# A minibinder along the edge of RuvC

The starting design is a 73-residue minibinder that lays one strand alongside a strand of its target and rests a helix on the neighbouring loops. The target is RuvC, a crossover junction endodeoxyribonuclease from a Planctomycetota bacterium. All structures and binding effects described here are computed predictions, not experimental findings.

Target sequence: MSDSVRILGFDPGTRIAGYGIIDAAAGGELSVVSYGAIRLQPAGRKLPISRRLRNLYEALDEIVREHRPGALALEKIFHGRSFESVMKVGEARGIGLLVGSLHELEIEEYAATRVKKAVTGNGQASKSQVQAMMTRLLDFDEPPYPQDVTDALAIAFCYAQGLWSINLSKT

Starting binder sequence: ERRERRRFAEEILRRLKNDLSEDELRRLEAGLEEFLRDPSISVVVNFKGNGDFRVTFYDEDGDVIAEIRRRRR

Predicted starting complex, target first:
Amino acid sequence: MSDSVRILGFDPGTRIAGYGIIDAAAGGELSVVSYGAIRLQPAGRKLPISRRLRNLYEALDEIVREHRPGALALEKIFHGRSFESVMKVGEARGIGLLVGSLHELEIEEYAATRVKKAVTGNGQASKSQVQAMMTRLLDFDEPPYPQDVTDALAIAFCYAQGLWSINLSKT
Amino acid sequence: ERRERRRFAEEILRRLKNDLSEDELRRLEAGLEEFLRDPSISVVVNFKGNGDFRVTFYDEDGDVIAEIRRRRR
Repeated sequence: MSDSVRILGFDPGTRIAGYGIIDAAAGGELSVVSYGAIRLQPAGRKLPISRRLRNLYEALDEIVREHRPGALALEKIFHGRSFESVMKVGEARGIGLLVGSLHELEIEEYAATRVKKAVTGNGQASKSQVQAMMTRLLDFDEPPYPQDVTDALAIAFCYAQGLWSINLSKT
Repeated sequence: ERRERRRFAEEILRRLKNDLSEDELRRLEAGLEEFLRDPSISVVVNFKGNGDFRVTFYDEDGDVIAEIRRRRR
């Protein structure tokens, strides 16, 4: 009997949020459960930020209720972006954390370089290299679209590999 | 933003059109046209591992204004 963990990867962008859900079996097998994109409304014109965030919450909450993952994997914020972009990503990321907490998911965060290294073996891999590897690893006919989806799947993969590769059995 | 929204709509259509009936395709096209016309409309695209998909369009209040589903069975 194999135990598997269902992992939600979430990649909040300023315009699109990507998600990916995979099942990771103890033997190292992975299967794709679901993935997709949430195209966020532009903030600050006729739609208040609070309404945009509520809509994001409701979309993500529905995804979690439908697929019932046990874990949420996120990328750590990298401050090399403009201040305004970091703030907007932080807002969307906060919605992901709230959903995860409300559904009692195990939450883990990873540096971008760790995600890239988990997927490609190279912490300095390009986005296209990550995309190509994820396409092969998950047996897609063509790369998932948009890139935010691939990034979310990669984050979920990082969780899966880390969990399986903890090597506690070596003790 | 407008170019990115158009690019998104075009790519979603390209990926899904061959898996839809004529009626479903017309509904997807109509939803994407409204998404491009009205920036308050959001879109959620969901895929399952078996290739099934769902595209849902929401108004500014979060209410569903259109939904296109395809089961590959």

Along the binder's first strand and the following loop, Val43, Val45, Phe47 and Gly49 form backbone hydrogen bonds with target Arg39, Ala37, Tyr35 and Val33, respectively. On the first helix, binder Phe8, Glu11, Ile12 and Arg15 gather around target Tyr145. Salt bridges flank these patches. Each variant is built from the best design so far, called the reference, which is initially the starting design.

## The first helix and the paired strand

The first variant puts histidine in place of binder Glu11 and leucine in place of Phe47, and its predicted binding is far weaker than the reference's. Glu11 normally lies against target Tyr145, and Phe47 against target Tyr35. The variant has no reliable bound arrangement, so its contacts are unknown, and either substitution could be responsible.

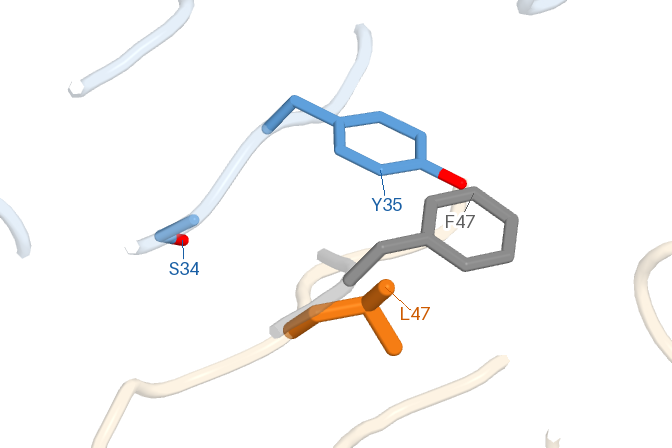
Leucine in place of binder Phe47 near target Ser34 and Tyr35, with the old side chain gray, the new one orange and target residues blue. In every panel, a dashed line is a polar contact in that particular model; the description keeps to bonds found in a majority of the models.

With alanine in place of binder Arg5 and valine in place of Gly49, binding is expected to fall sharply. Arg5 only grazes the target, whereas Gly49 bonds to the backbone of target Val33. Branched valine may not tolerate a loop shape that glycine allows, but there is no dependable complex to confirm this, and the alanine may contribute.

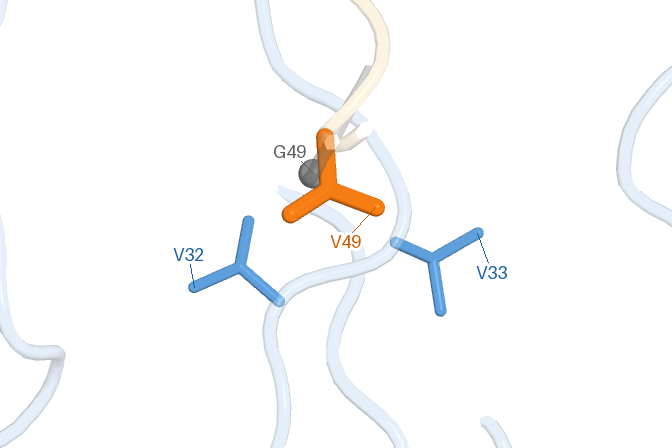
Valine in place of binder Gly49, beside target Val32 and Val33.

Tryptophan in place of binder Arg15 makes a much weaker predicted binder. From the first helix, the arginine rests against target Glu142 and Tyr145 and hydrogen-bonds to the backbone of Pro143. The variant cannot be placed with confidence; a rigid, neutral ring is plausibly a poor replacement for a flexible, positive side chain beside a glutamate.

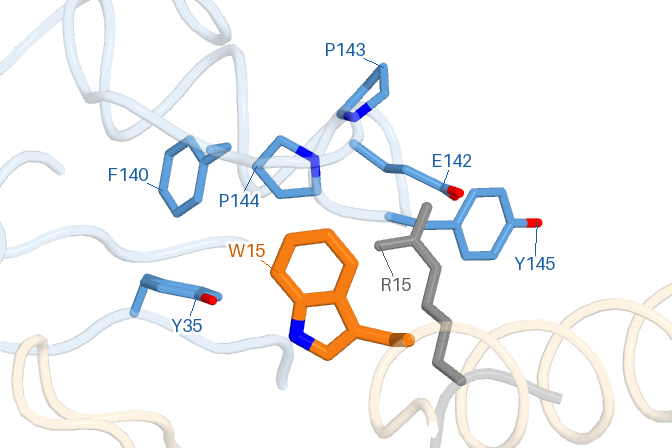
Tryptophan in place of binder Arg15, with target Tyr35, Phe140 and Glu142 through Tyr145.

If you put glutamine in place of binder Arg5, predicted binding stays about level. The glutamine hydrogen-bonds to target Gln41, and binder Pro39 meets target Arg45. Meanwhile, binder Ser42 leaves Gln41, and binder Lys48 loses its salt bridge to target Glu66. The gains and losses may cancel, and the reference keeps Arg5.

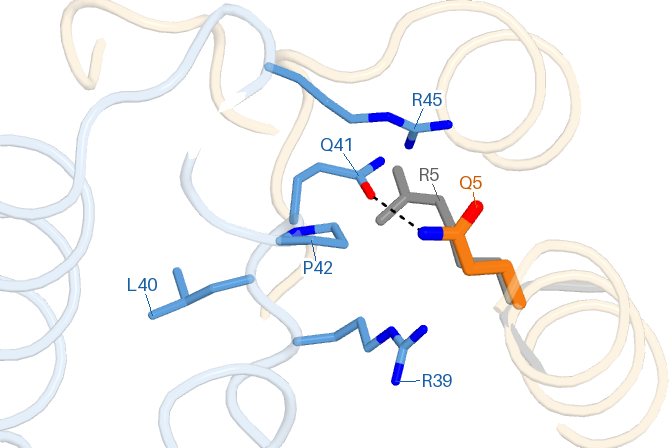
Glutamine in place of binder Arg5, near target Arg39, Gln41, Pro42 and Arg45.

With histidine in place of binder Phe47, modelled binding improves. Like phenylalanine, it lies against target Tyr35 while its backbone bonds to Tyr35 and Ser34. A smaller, more polar ring may suit this end of the strand, though the unchanged contacts do not explain the gain. This variant becomes the reference.

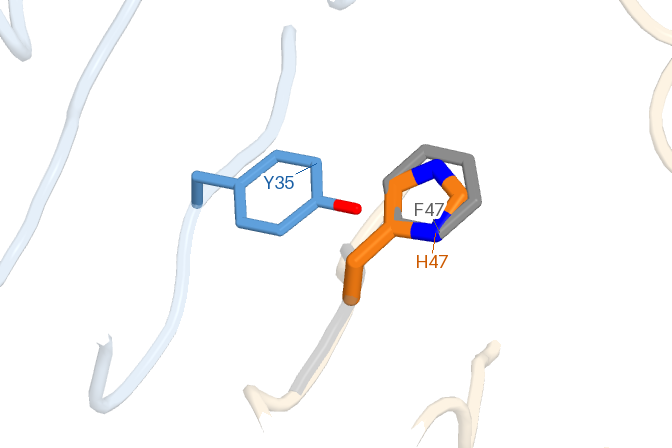
Histidine in place of binder Phe47, against target Tyr35.

## Packing around the target's tyrosines

The next variant has glutamate in place of binder Ile12 and histidine in place of Phe35, and its computed binding is far below the reference's. Ile12 touches target Tyr145, while Phe35, on the second helix, leans on target Arg39. Both substitutions make a hydrophobic contact polar, which may be why no convincing complex emerges, but their effects cannot be separated.

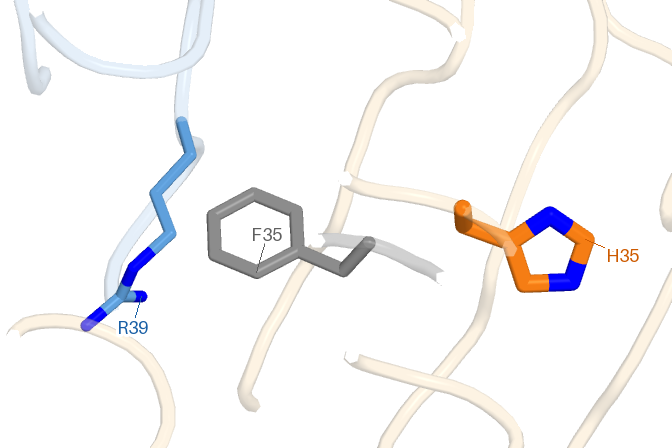
Histidine in place of binder Phe35, beside target Arg39.

Given tryptophan in place of binder Pro39 and isoleucine in place of His47, binding is expected to decrease. The loop tryptophan still touches target Pro42. Isoleucine keeps the packing and backbone pairing with target Tyr35 but drops the bond to Ser34.

Elsewhere, binder Asn46 gains hydrogen bonds to target Ser34 and His67, binder Glu4 switches from target Arg15 to Arg39, and binder Ile12 leaves target Tyr145. The new bonds apparently do not repay what is lost.

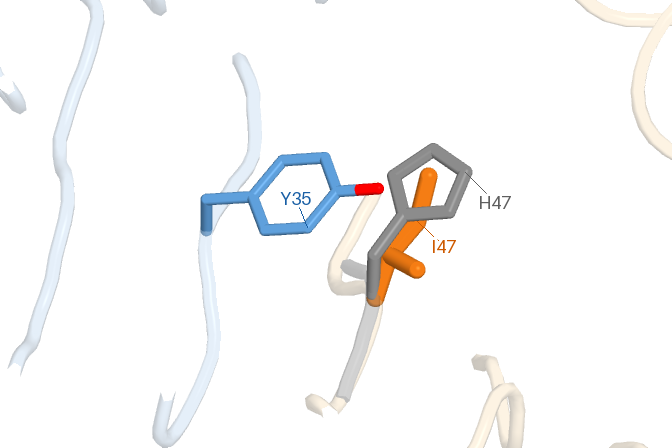
Isoleucine in place of binder His47, against target Tyr35.

Built with aspartate in place of binder Glu11 and methionine in place of Glu60, the next variant is by far the weaker predicted binder. The shorter aspartate has no lasting contact with target Tyr145. In the binder's loop, the backbone of residue 60 bonds to target Arg45 instead of Arg51, and binder Glu1 loses a salt bridge to target Arg15. Such scattered changes suggest that the binder sits differently.

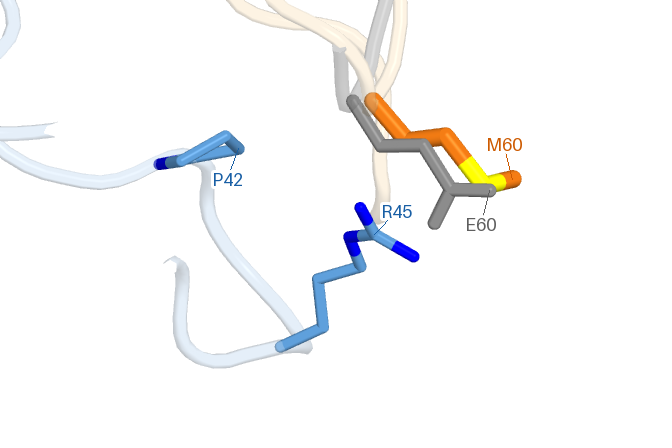
Methionine in place of binder Glu60 near target Pro42 and Arg45, with the old binder laid onto the new pose.

## The charged rim

If you put proline in place of binder Glu4 and glutamine in place of binder Arg54, predicted binding drops steeply. The original residues form salt bridges with target Arg15 and Glu66, respectively. Both charges disappear, and proline may also disturb the first helix. Without a trustworthy structure for the variant, either explanation remains open.

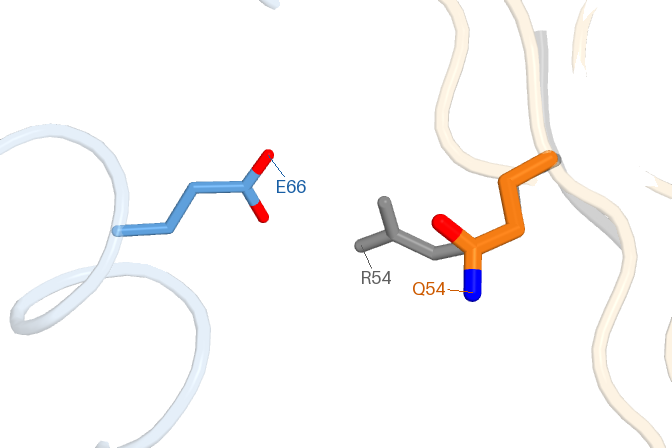
Glutamine in place of binder Arg54 near target Glu66, with the variant laid onto the earlier design's pose.

With methionine in place of binder Glu1, modelled binding is greatly reduced. The terminal glutamate pairs with target Arg15 and Arg39, while methionine merely brushes Arg39. Binder Glu4 picks up a bridge to Arg39, but Ile12 loses target Tyr145. This single substitution suggests that negative charge matters beside these arginines, even at the tip of the chain.

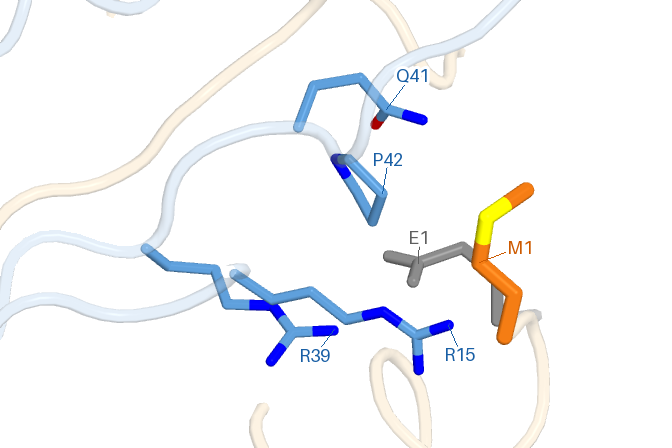
Methionine in place of binder Glu1, with target Arg15, Arg39, Gln41 and Pro42.

For asparagine in place of binder Asp61, predicted binding is on par with the reference. The loop aspartate forms a salt bridge with target Arg51, and its neutral counterpart makes no persistent contact. That bridge seems to add little, perhaps because water competes for both charges. The reference retains Asp61.

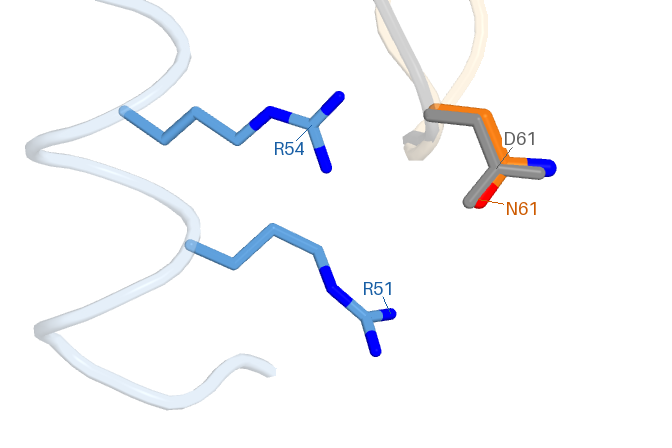
Asparagine in place of binder Asp61, near target Arg51 and Arg54.

## The helix face, strands and turns

Once leucine stands in place of binder Phe8 and serine in place of Gly49, binding is expected to decrease greatly. Phe8 spans target Ile16, Arg39 and Tyr145, and Gly49 continues the backbone pairing at target Val33. Leucine may cover too little surface, or serine may strain the turn; how the variant would sit is unresolved.

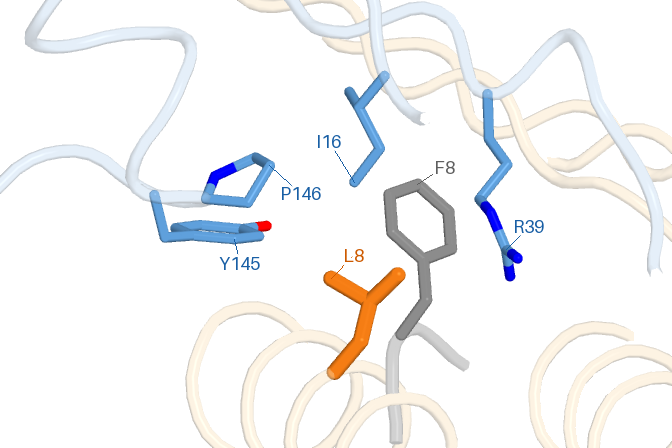
Leucine in place of binder Phe8, among target Ile16, Arg39, Tyr145 and Pro146.

Tyrosine in place of binder Arg15, together with leucine in place of Lys48, gives a much weaker predicted binder. In this reference, Lys48 only skims the target, while Arg15 adds a salt bridge with target Glu142 to its packing and hydrogen bond. No reliable complex results, echoing tryptophan at position 15, although here the leucine could share the blame.

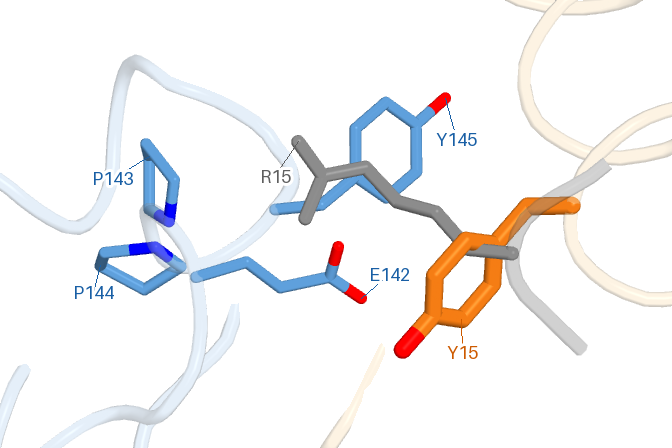
Tyrosine in place of binder Arg15, beside target Glu142, Pro143, Pro144 and Tyr145.

Put isoleucine in place of binder Glu4 and lysine in place of binder Arg54, and computed binding goes down sharply. Isoleucine cannot form the salt bridge to target Arg15. Lysine keeps a positive charge for target Glu66, but with less reach and different hydrogen-bonding geometry. The variant's placement is uncertain, and neither change is tested alone.

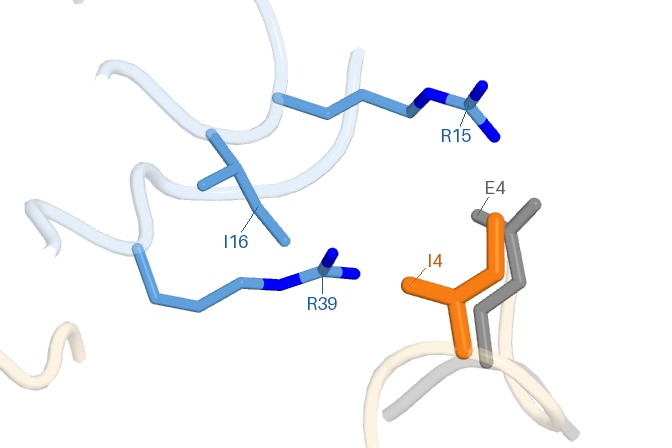
Isoleucine in place of binder Glu4 near target Arg15, Ile16 and Arg39, with the variant laid onto the earlier design's pose.

With aspartate in place of binder Gly62, predicted binding is heavily reduced. This loop glycine makes only glancing contact with target Asn55 and Glu58, yet the variant finds no well-defined position on the target. Aspartate might repel Glu58 or distort a turn that relies on glycine's flexibility.

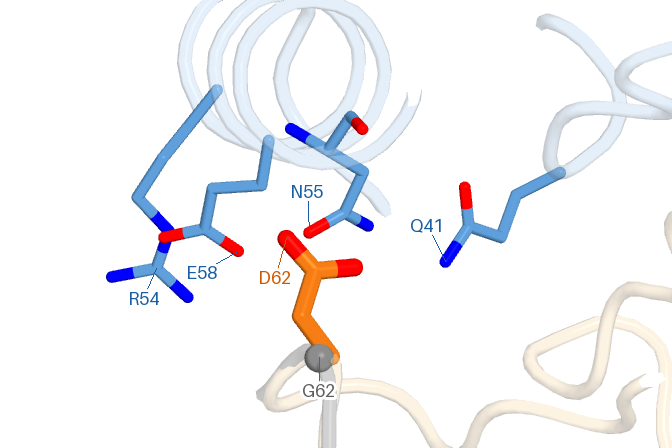
Aspartate in place of binder Gly62 near target Gln41, Arg54, Asn55 and Glu58, with the variant laid onto the earlier design's pose.

Leucine in place of binder Phe8 returns, now with glutamate in place of Gly49, and modelled binding is far weaker than the reference's. The substitutions again affect the aromatic packing around target Tyr145 and the backbone pairing at target Val33, and again no credible complex forms. Valine, serine and glutamate at position 49 all accompany large losses, which hints that the turn needs glycine. Each comes with a second substitution, however, and Leu8 alone could explain two of those results.

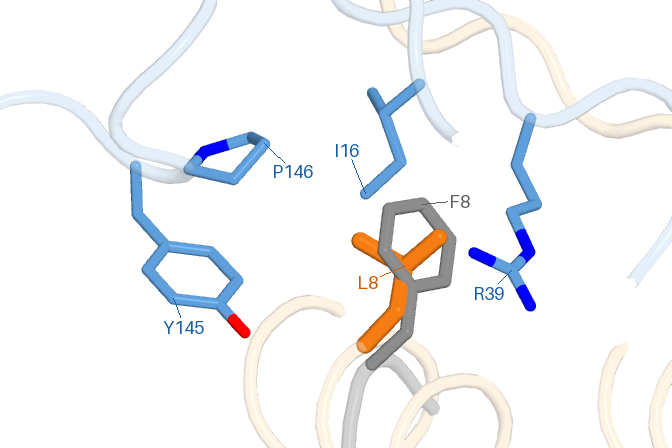
Leucine in place of binder Phe8, beside target Ile16, Arg39, Tyr145 and Pro146.

The next variant carries aspartate in place of binder Glu4 and histidine in place of Lys48, and its predicted binding is stronger than the reference's. Where Glu4 bridges to target Arg15, the shorter Asp4 rests against that arginine and bridges to Arg39. His48, like the lysine, stays in light contact around target Ser34 and Glu66. The clearer contact change is at position 4, but neither substitution can claim the gain alone. Both pass into the new reference.

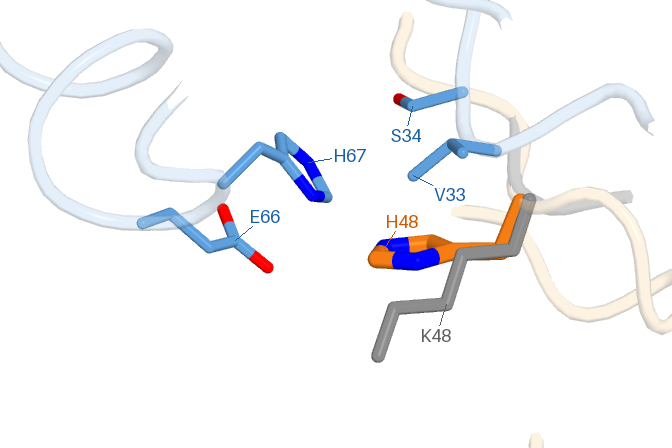
Histidine in place of binder Lys48, near target Val33, Ser34, Glu66 and His67.

The variant with glycine in place of binder Ile12 is predicted to be the weaker binder, so the reference stands. Isoleucine lies against target Tyr145, whereas glycine, with no side chain, keeps no consistent contact. Binder Phe8 also loses its hold on that tyrosine. Ile12 may therefore support its neighbour's packing as well as its own, and glycine may additionally loosen the helix.

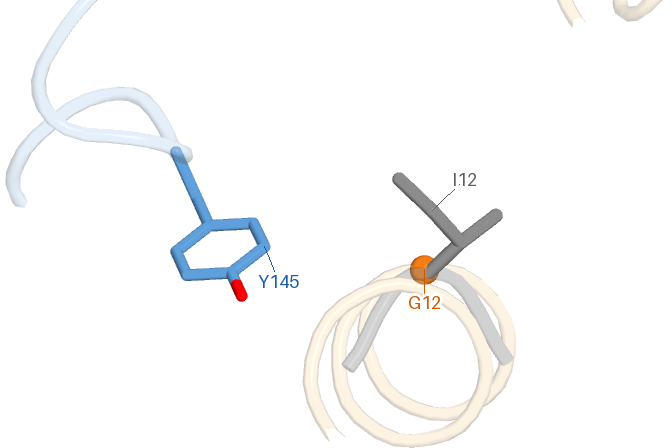
Glycine in place of binder Ile12, beside target Tyr145.

## The interface as a whole

The best design overall has aspartate in place of binder Glu4, histidine in place of Phe47 and histidine in place of Lys48. It is predicted to bind better than the starting design, and its interface is modelled with confidence.

Final binder sequence: ERRDRRRFAEEILRRLKNDLSEDELRRLEAGLEEFLRDPSISVVVNHHGNGDFRVTFYDEDGDVIAEIRRRRR

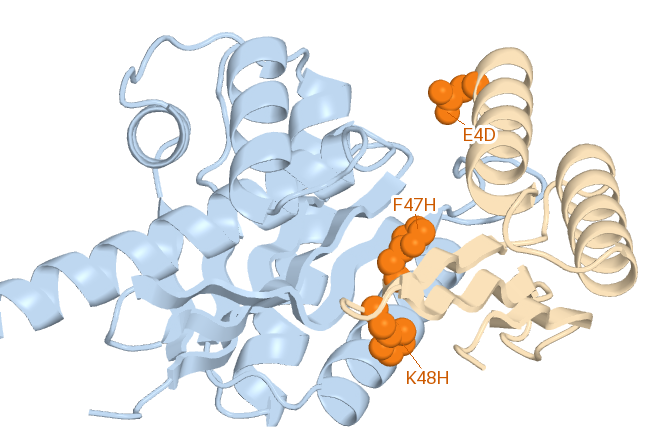
The whole final complex, with the target pale blue, the binder pale orange and the side chains that differ from the start shown as orange spheres.

The predictions favor a binder that keeps its backbone paired with the target strand from Val33 to Arg39, through binder positions 43, 45, 47 and 49. Histidine is preferred to phenylalanine at 47, against target Tyr35, while leucine and isoleucine there appear only in double substitutions with weaker predicted binding. Glycine is the safest choice at loop positions 49 and 62.

On the first helix, they favor an aromatic ring at 8, glutamate at 11, a hydrophobic side chain at 12 and arginine at 15, all gathered around target Tyr145. The evidence is most direct for 12 and 15, where single substitutions reduce computed binding. Avoid stripping away the side chain at 12 or exchanging the arginine for an aromatic residue.

At the rim, the predictions favor acidic side chains at binder positions 1 and 4, near target Arg15 and Arg39, with Asp4 alongside His48 the best combination tried. Arginine at binder position 54, facing target Glu66, is worth keeping, though it is never changed alone. Binder positions 5 and 61 offer some freedom, each accepting a neutral amide with little predicted effect.